Side-chain edits to a nanobody against a bacterial DUF1364 domain-containing protein

A histidine in a cysteine-rich loop is the most distinctive residue of the site examined on this DUF1364 domain-containing protein. The site also spans a helical face bearing arginines, aspartates, a valine and a lysine.

Target sequence: MSKLRQSAKGMPCTLQLECCNHNCETTVLAHIRLGFNAGFGQKPPDHHALFACSDCHDAIDGRTKDYWDYKDLLRGHLRTMDVWVKQGLIKF

Starting nanobody sequence: EVQLVESGGGLVQPGGSLRLSCAASGRRVPTWYRGWFRQAPGKGRELVASIDILLGDTYYPDSVEGRFTISRDNAKRMVYLQMNSLRAEDTAVYYCAARSPNNPSEEFSYWGQGTQVTVSS

Here is the predicted structure of the unmutated complex.
Amino acid sequence: MSKLRQSAKGMPCTLQLECCNHNCETTVLAHIRLGFNAGFGQKPPDHHALFACSDCHDAIDGRTKDYWDYKDLLRGHLRTMDVWVKQGLIKF
Amino acid sequence: EVQLVESGGGLVQPGGSLRLSCAASGRRVPTWYRGWFRQAPGKGRELVASIDILLGDTYYPDSVEGRFTISRDNAKRMVYLQMNSLRAEDTAVYYCAARSPNNPSEEFSYWGQGTQVTVSS
């Protein structure tokens, strides 16, 4: 399991959609899928991701009809990046 | 709906300590910014501590810095305010509050009903 995937363990959900369960134990690194950010037959890179609880993860993966918008993904990603920078997992 | 419920208030002597707790419940529990405010009789609410529950960063005004400590337990959806070296001027109703992730304003939108803290001999 990559360091980025491990960084999600126990973290608050960064999406917090209407469906959010707020259960940090379910938080995973959820990949952001835009249709163009992975090659044929590949998954998005681990840094194209955000921390999501199980219910928000299901929503953004299209497994439920819960509403989300691209601004939710942007906000979630930026806040996840804040964590990665603070933890030294990503540097500039 | 989100609900914030404070507990731990009470009567304490000057120099004493209290620990306030804020429990969050409901589907739309607010996100990253939680705060403690206080309101003395005849005065407005003033911020006494805030925390970014994702990053752990905290803020305190000068009037309480070094005496008050905000903390969180994300697994329990709890935020705490440890108040040490209490003074008579700390007497107030203490409210926990949260910002909504869906409100572009940076104002606190959700409020508990408050818990009384009285510092008296």
């Amino acid at each position: 399991m990559s360091k980025l995937r491990q960084s999600a363990k126990g973290m608050p959900c960064t999406l917090q959609l209407e469906c959010c369960n707020h259960n940090c134990e379910t938080t995973v690194l959820a990949h952001i899928r835009l249709g163009f950010n992975a090659g044929f037959g590949q998954k998005p890179p681990d840094h194209h991701a955000l921390f999501a609880c199980s219910d928000c993860h299901d929503a953004i993966d299209g497994r439920t009809k819960d509403y989300w918008d691209y601004k939710d993904l942007l906000r979630g990603h930026l806040r996840t990046m804040d964590v990665w920078v603070k933890q030294g997992l990503i540097k500039f | 709906e989100v609900q914030l419920v404070e507990s731990g208030g009470g009567l304490v002597q000057p120099g004493g300590s209290l620990r306030l707790s804020c429990a969050a419940s409901g589907r739309r529990v607010p996100t990253w910014y939680r705060g403690w405010f206080r309101q003395a009789p005849g005065k407005g609410r003033e911020l006494v501590a805030s925390i970014d529950i994702l990053l752990g960063d905290t803020y305190y005004p000068d009037s309480v810095e070094g005496r008050f400590t905000i903390s969180r337990d994300n697994a329990k959806r709890m935020v705490y305010l440890q108040m040490n070296s209490l003074r008579a001027e700390d007497t107030a109703v203490y409210y926990c509050a949260a910002r909504s992730p869906n409100n572009p304003s940076e104002e606190f939108s959700y409020w508990g009903q408050g818990t009384q803290v009285t510092v008296s001999s």

All structures and effects on binding are computational judgements of a predicted interface, not measurements. Numbering is sequential along each chain and follows no antibody scheme. Each round edits the nanobody and compares the variant with the baseline, the best design so far.

Round 1 tests Trp32Met/Leu54Asp, in CDR1 and CDR2, and the variant is predicted to be a far worse binder than the baseline. No reliable pose emerges. Trp32 originally rests on target Thr14, Arg75 and Arg79, and Leu54 on target Pro12, Thr14, Arg79 and Val83. Losing the ring or placing a charge on this partly nonpolar surface could each be responsible.

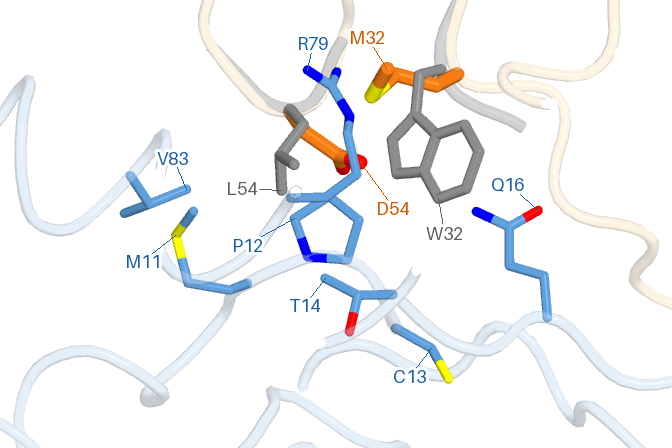
Trp32Met/Leu54Asp laid onto the earlier pose near target Pro12, Thr14 and Arg79, with old side chains gray, new ones orange and target residues blue. Dashes in these pictures mark polar contacts in a single prediction; the discussion ignores those that don't recur across predictions.

Round 2 tests Leu54Phe/Leu55Ile in CDR2, which probably leaves recognition of the target intact. Phe54 keeps the leucine's partners and adds target Met11 and Cys13. Ile55 still touches target Val83 and Lys86 but gives up Asp82 and a backbone hydrogen bond to Lys86. Gains and losses may cancel, and the baseline stays.

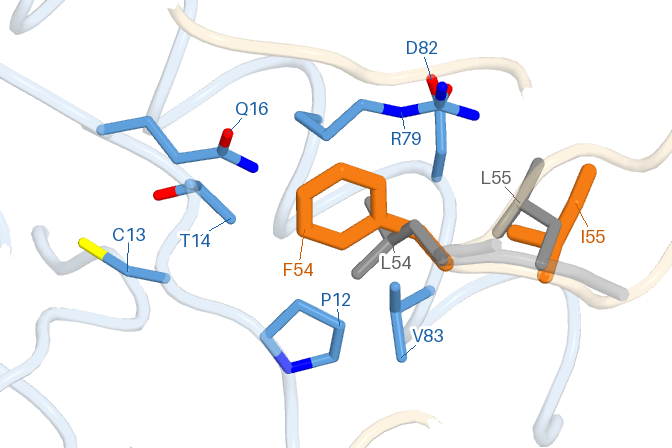
Leu54Phe/Leu55Ile beside target Pro12, Arg79 and Val83.

In round 3, with Val29Thr/Asp57Glu, the modelled interface binds about as well as before. In CDR1, Val29 lies against target His22 and bonds to it through the backbone, whereas Thr29 only grazes target Gln16. In CDR2, the longer Glu57 preserves the salt bridge to target Lys86, suggesting that either acid serves. Neither edit is kept.

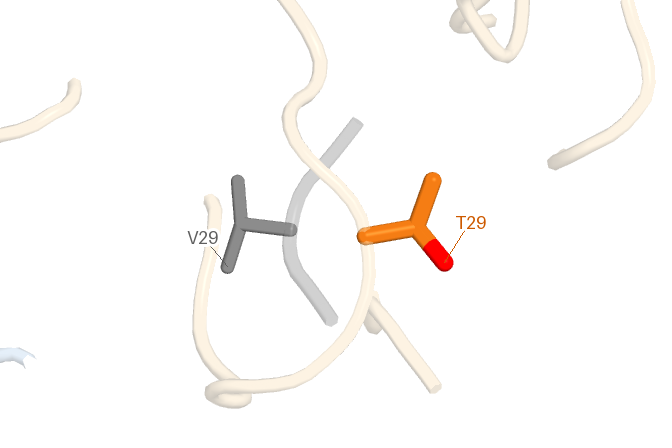
Val29Thr with the old binder laid onto the new pose and no target residue close enough to draw.

Round 4 makes Trp32Phe alone, and the variant ranks about level with the baseline for predicted binding. The smaller ring leaves target Arg75 but stays on Thr14 and Arg79, which apparently suffices in this design. Tryptophan is retained.

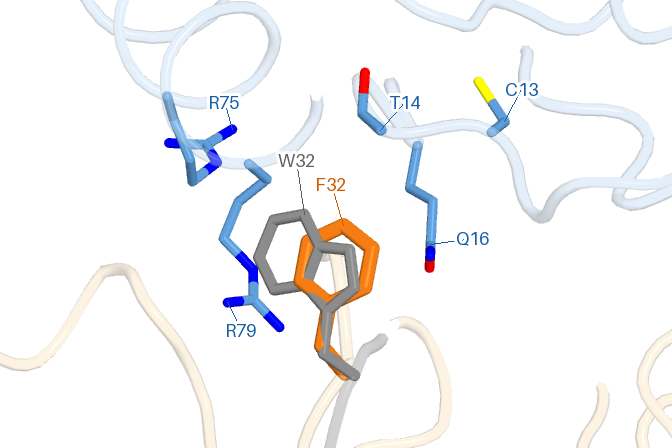
Trp32Phe beside target Thr14, Arg75 and Arg79.

Under Arg28Ile/Asp52Leu in round 5, the interface is expected to become much weaker. The variant has no dependable pose. Nonpolar side chains cannot replace the salt bridges from Arg28 in CDR1 to target Glu18 and from Asp52 in CDR2 to target Arg79, although the share of each edit is unknown.

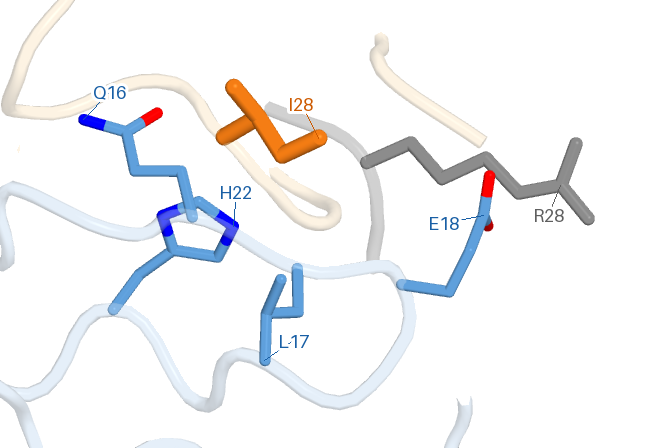
Arg28Ile laid onto the earlier pose near target Gln16, Glu18 and His22.

In round 6, the CDR1 pair Thr31Ile/Trp32Phe is roughly neutral for predicted binding. Thr31 only brushes target Gln16, while Ile31 bonds to it through the backbone, and Phe32 keeps the tryptophan's partners. The binder's Arg27 loses its backbone bond to target His22, perhaps offsetting the gain. The baseline is unchanged.

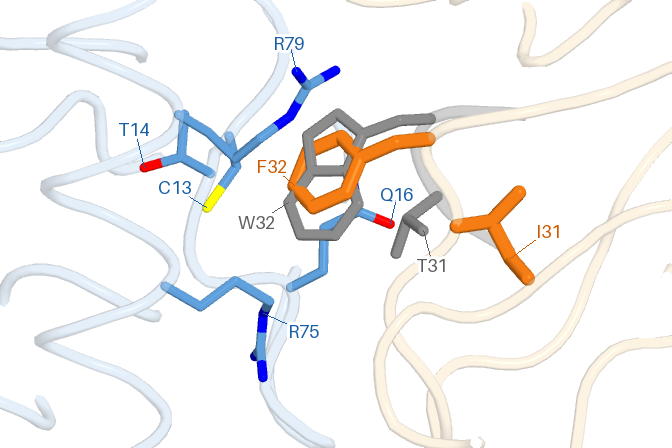
Thr31Ile/Trp32Phe near target Thr14, Gln16 and Arg79.

Round 7 tests Leu55Ser/Asn102Phe, giving a variant modelled as a far worse binder. It cannot be placed with confidence. Serine is too small to copy the packing of Leu55 on target Asp82, Val83 and Lys86. In CDR3, phenylalanine adds nonpolar bulk where Asn102 skims the charged target residues Glu18 and Arg75. Either could be costly.

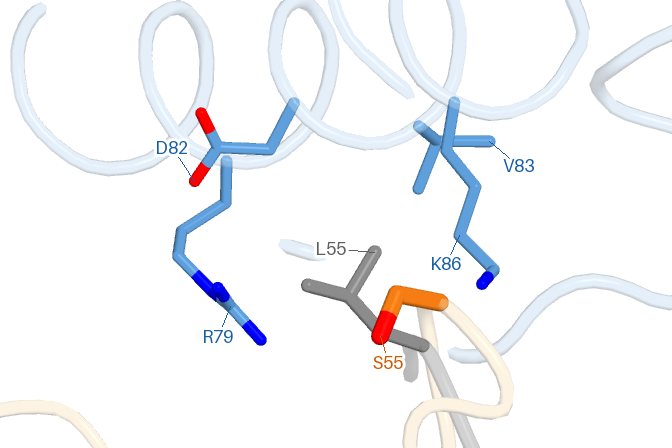
Leu55Ser beside target Asp82, Val83 and Lys86.

Round 8 introduces Pro101Asp in CDR3, which, according to the model, probably leaves recognition largely unaffected. Proline lightly touches target Gln16 and Arg75, and aspartate grazes Arg75 without forming a salt bridge. The pose shifts, and the binder's Arg28 loses its bridge to target Glu18, so that pairing seems dispensable. The edit is set aside.

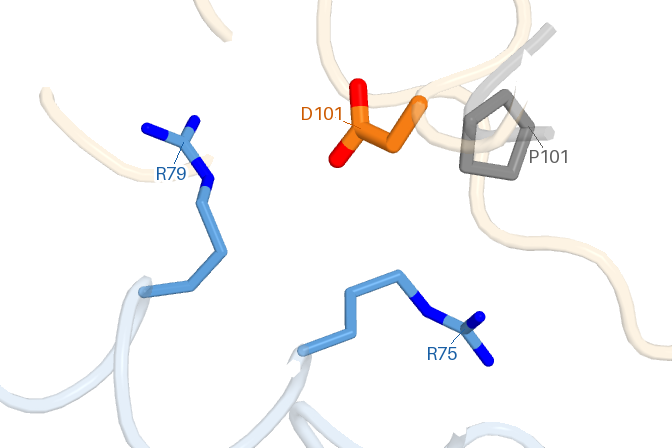
Pro101Asp near target Arg75 and Arg79, with the old binder laid onto the new pose.

With Thr31Tyr in round 9, the computed interface binds much as before. Where threonine hardly reaches the target, tyrosine lies against Gln16 and His22 and makes a backbone bond to Gln16. Position 31 evidently has room for a ring, but the added contact brings no clear benefit and the starting design remains the baseline.

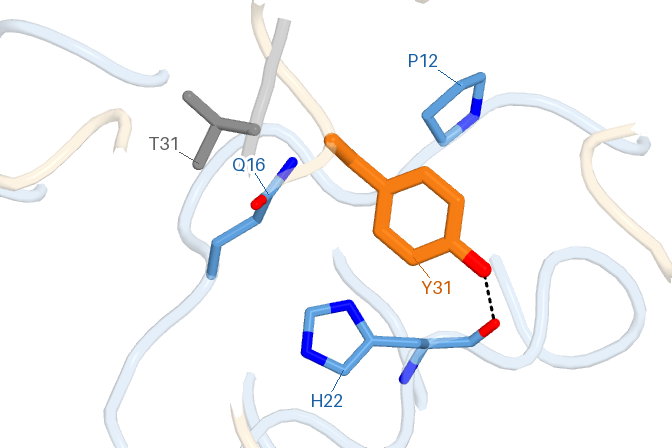
Tyrosine replacing Thr31 near target Pro12, Gln16 and His22.

Round 10 tests Ile53Leu/Leu54Val in CDR2, and the variant ranks far above the baseline for predicted binding. Residue 53 only grazes target Pro12 before and after, while Val54 keeps Pro12 but withdraws from target Thr14, Arg79 and Val83. The gains appear in CDR1: Arg27 bonds to the backbone of target Cys20 and rests on Asn21, and Thr31 settles on target Pro12. The bridge from Arg28 to target Glu18 is lost. A shorter side chain at 54 may let CDR1 seat differently, although the two edits are not separated. Both enter the baseline.

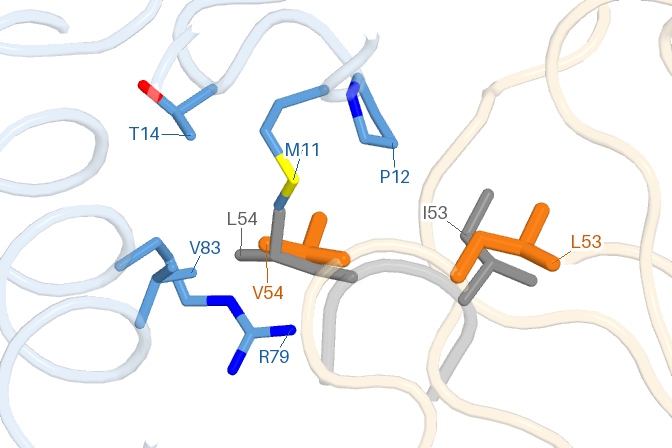
Ile53Leu/Leu54Val beside target Pro12, Thr14, Arg79 and Val83.

Under Pro101Asp/Asn102Glu in round 11, the interface is predicted to weaken sharply. No credible pose is found. In the new baseline, Pro101 packs against target Arg75 and Asn102 hydrogen-bonds to it. Adjacent acids might appear to suit an arginine, but the pair also removes the proline's packing and its restraint on CDR3.

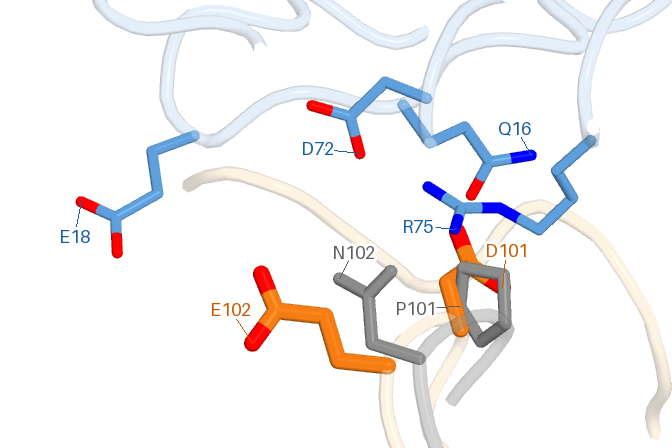
Pro101Asp/Asn102Glu laid onto the earlier pose near target Glu18, Asp72 and Arg75.

In round 12, Pro30Gly/Trp32Phe in CDR1 badly hurts predicted binding. Pro30 only skims target Gln16 and His22, Gly30 gains a backbone bond to Gln16, and Phe32 keeps the tryptophan's partners. However, the binder's Arg27 lets go of target Cys19, Cys20 and Asn21. A more flexible loop or a smaller ring could underlie that loss.

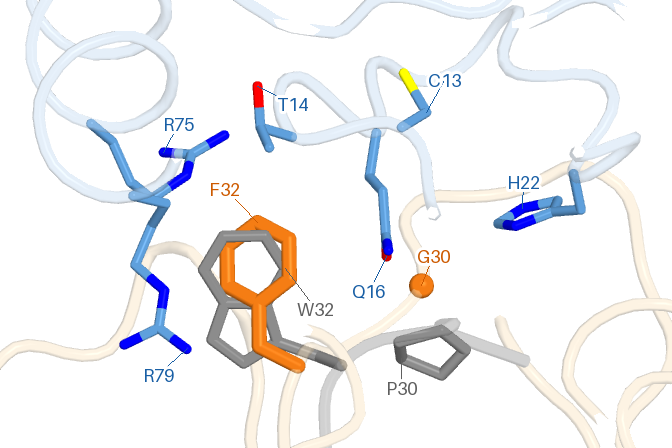
Pro30Gly/Trp32Phe near target Thr14, Gln16, His22 and Arg79.

Round 13 tests Arg27Ser/Asp52Tyr, and the variant is expected to be a much poorer binder. Its pose is unresolved. In the baseline, Arg27 bonds to the backbone of target Cys19 and Cys20 and forms a salt bridge with the target's Asp55, a network serine cannot span. Tyr52 also removes the charge paired with target Arg79, so neither edit can be blamed alone.

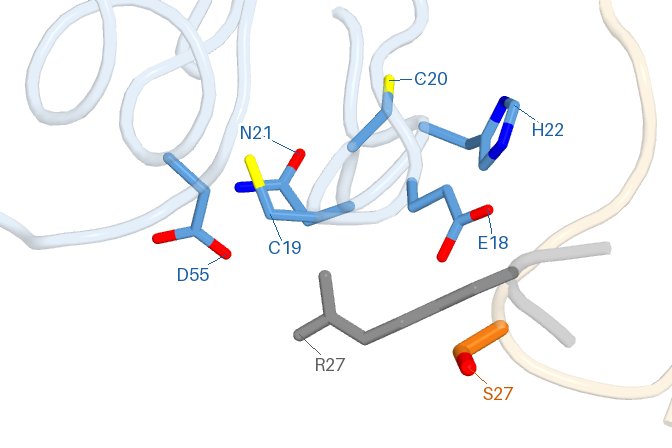
Arg27Ser laid onto the earlier pose near target Cys19, Cys20, His22 and Asp55.

Round 14 applies Pro101Asp alone, which in the model probably impairs recognition severely. Again no trustworthy pose results. The edit is tolerated in round 8, where proline scarcely meets the target, but here it removes packing on target Arg75, a plausible reason for the difference. This edit alone could account for round 11.

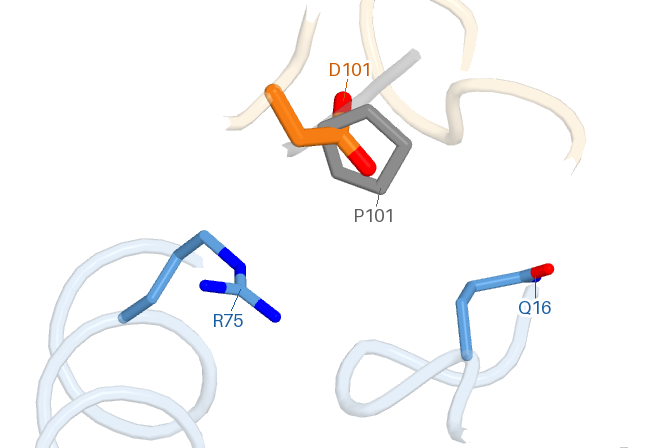
Pro101Asp beside target Gln16 and Arg75.

For Trp32Phe alone in round 15, the modelled interface binds far worse. Phenylalanine keeps target Thr14, Gln16 and Arg75 but misses Arg79. Along CDR1, Arg27 leaves target Asn21, and Thr31 loses its packing on target Pro12 and its hydrogen bond to His22, with new contacts failing to compensate. Unlike the starting design, this baseline seems to need the larger ring, perhaps to hold the loop in place.

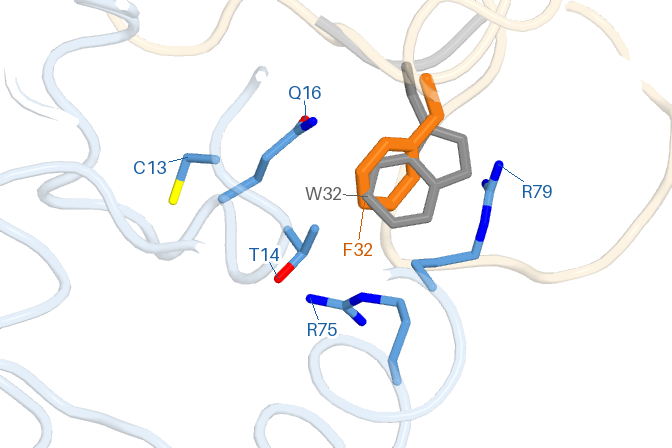
Trp32Phe beside target Thr14, Gln16, Arg75 and Arg79.

Round 16 makes Asn102Glu alone, and the variant ranks higher than the baseline for predicted binding. The hydrogen bond to target Arg75 becomes a salt bridge, which apparently outweighs the nearby like charge of target Asp72. This points further to Pro101Asp as the liability in round 11. Glu102 joins the baseline.

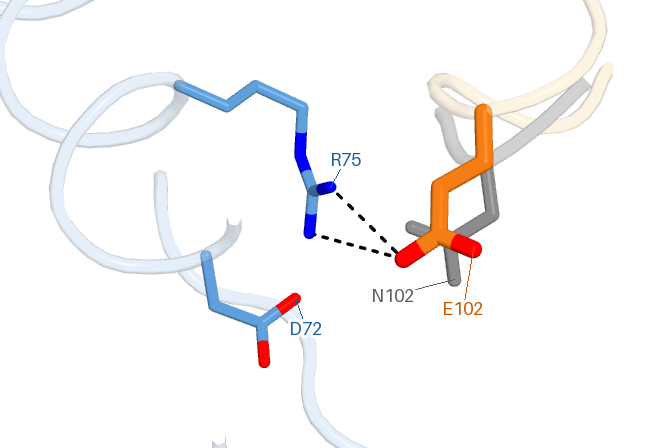
Asn102Glu beside target Asp72 and Arg75.

Under Trp32Phe/Leu55Thr in round 17, the interface is expected to become far weaker. Phe32 again misses target Arg79, and Thr31 loses its hold on target Pro12 and His22. The shorter Thr55 keeps target Asp82 and the backbone bond to Lys86 but no longer covers Val83. Since Trp32Phe is already costly in round 15, the threonine's contribution is uncertain.

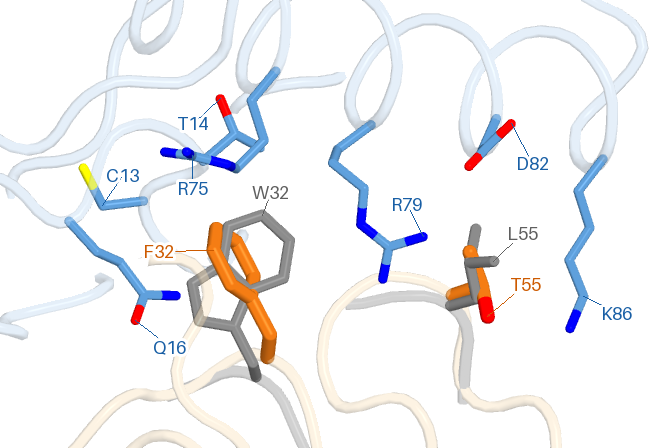
Trp32Phe/Leu55Thr near target Thr14, Arg79, Asp82 and Lys86.

In round 18, Trp32Phe/Val54Leu greatly harms predicted binding. Leu54 adds target Val83 to the valine's current partners, Pro12 and Arg79, but Phe32 retains only target Thr14. Arg27 and Thr31 shed the same contacts as in round 15. Extra packing in CDR2 does not appear to make up for a disturbed CDR1.

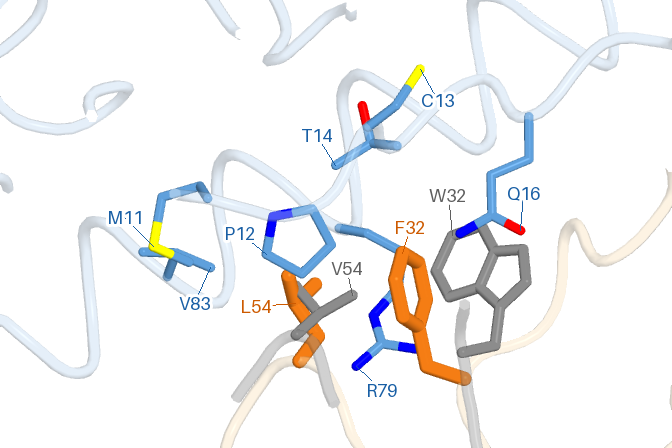
Trp32Phe/Val54Leu near target Pro12, Thr14, Arg79 and Val83.

Round 19 tests Val54Leu/Leu55Thr, and the variant is predicted to be a far worse binder than the baseline. Leu54 gains target Thr14, while Thr55 leaves target Asp82 and Val83 and only grazes Lys86. Arg27 detaches from target Cys19, Cys20 and Asn21 even with Trp32 present. This fits the idea that CDR2 influences how CDR1 sits, though either edit may be responsible.

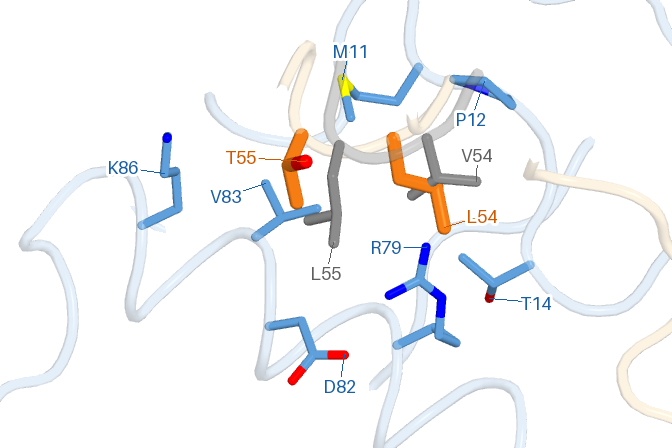
Val54Leu/Leu55Thr near target Pro12, Arg79, Val83 and Lys86.

The best design overall is the round 16 variant, carrying Ile53Leu/Leu54Val/Asn102Glu. It ranks far above the start for predicted binding, with moderate confidence in its interface.

Final nanobody sequence: EVQLVESGGGLVQPGGSLRLSCAASGRRVPTWYRGWFRQAPGKGRELVASIDLVLGDTYYPDSVEGRFTISRDNAKRMVYLQMNSLRAEDTAVYYCAARSPENPSEEFSYWGQGTQVTVSS

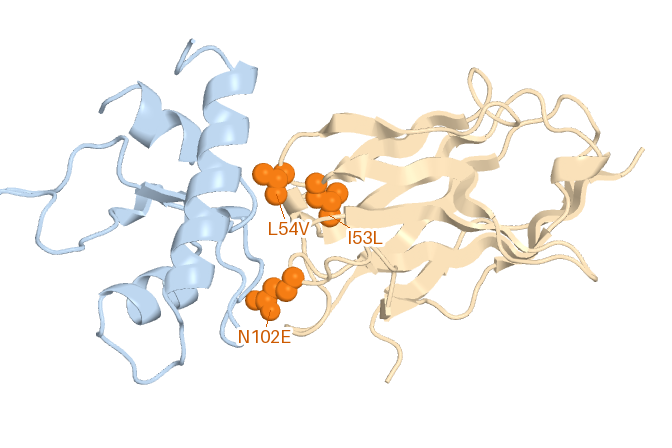
The whole final complex, with the target pale blue, the binder pale orange and side chains that differ from the start as orange spheres.

The predictions favor a binder that holds both the target's cysteine-rich loop and its helical face. In CDR1, this means a long, positively charged Arg27 reaching the backbone of target Cys19 and Cys20 and the acid of target Asp55, with Thr31 against target Pro12 and His22. It also means the large ring of Trp32 across target Thr14, Gln16, Arg75 and Arg79. In CDR2, the preferred arrangement is a compact Val54 next to Leu53, followed by a nonpolar Leu55 over target Asp82 and Val83. Acids at binder positions 52, 57 and 102 pair with target Arg79, Lys86 and Arg75, respectively, though only the benefit at 102 is shown in isolation.

Once this arrangement is in place, the predictions most clearly disfavor phenylalanine at 32 and aspartate in place of Pro101. Paired edits also argue against removing the charge at 27 or 52 and against small polar residues at 55. Added contacts do not by themselves improve predicted binding, and an edit tolerated in one baseline can be costly in the next.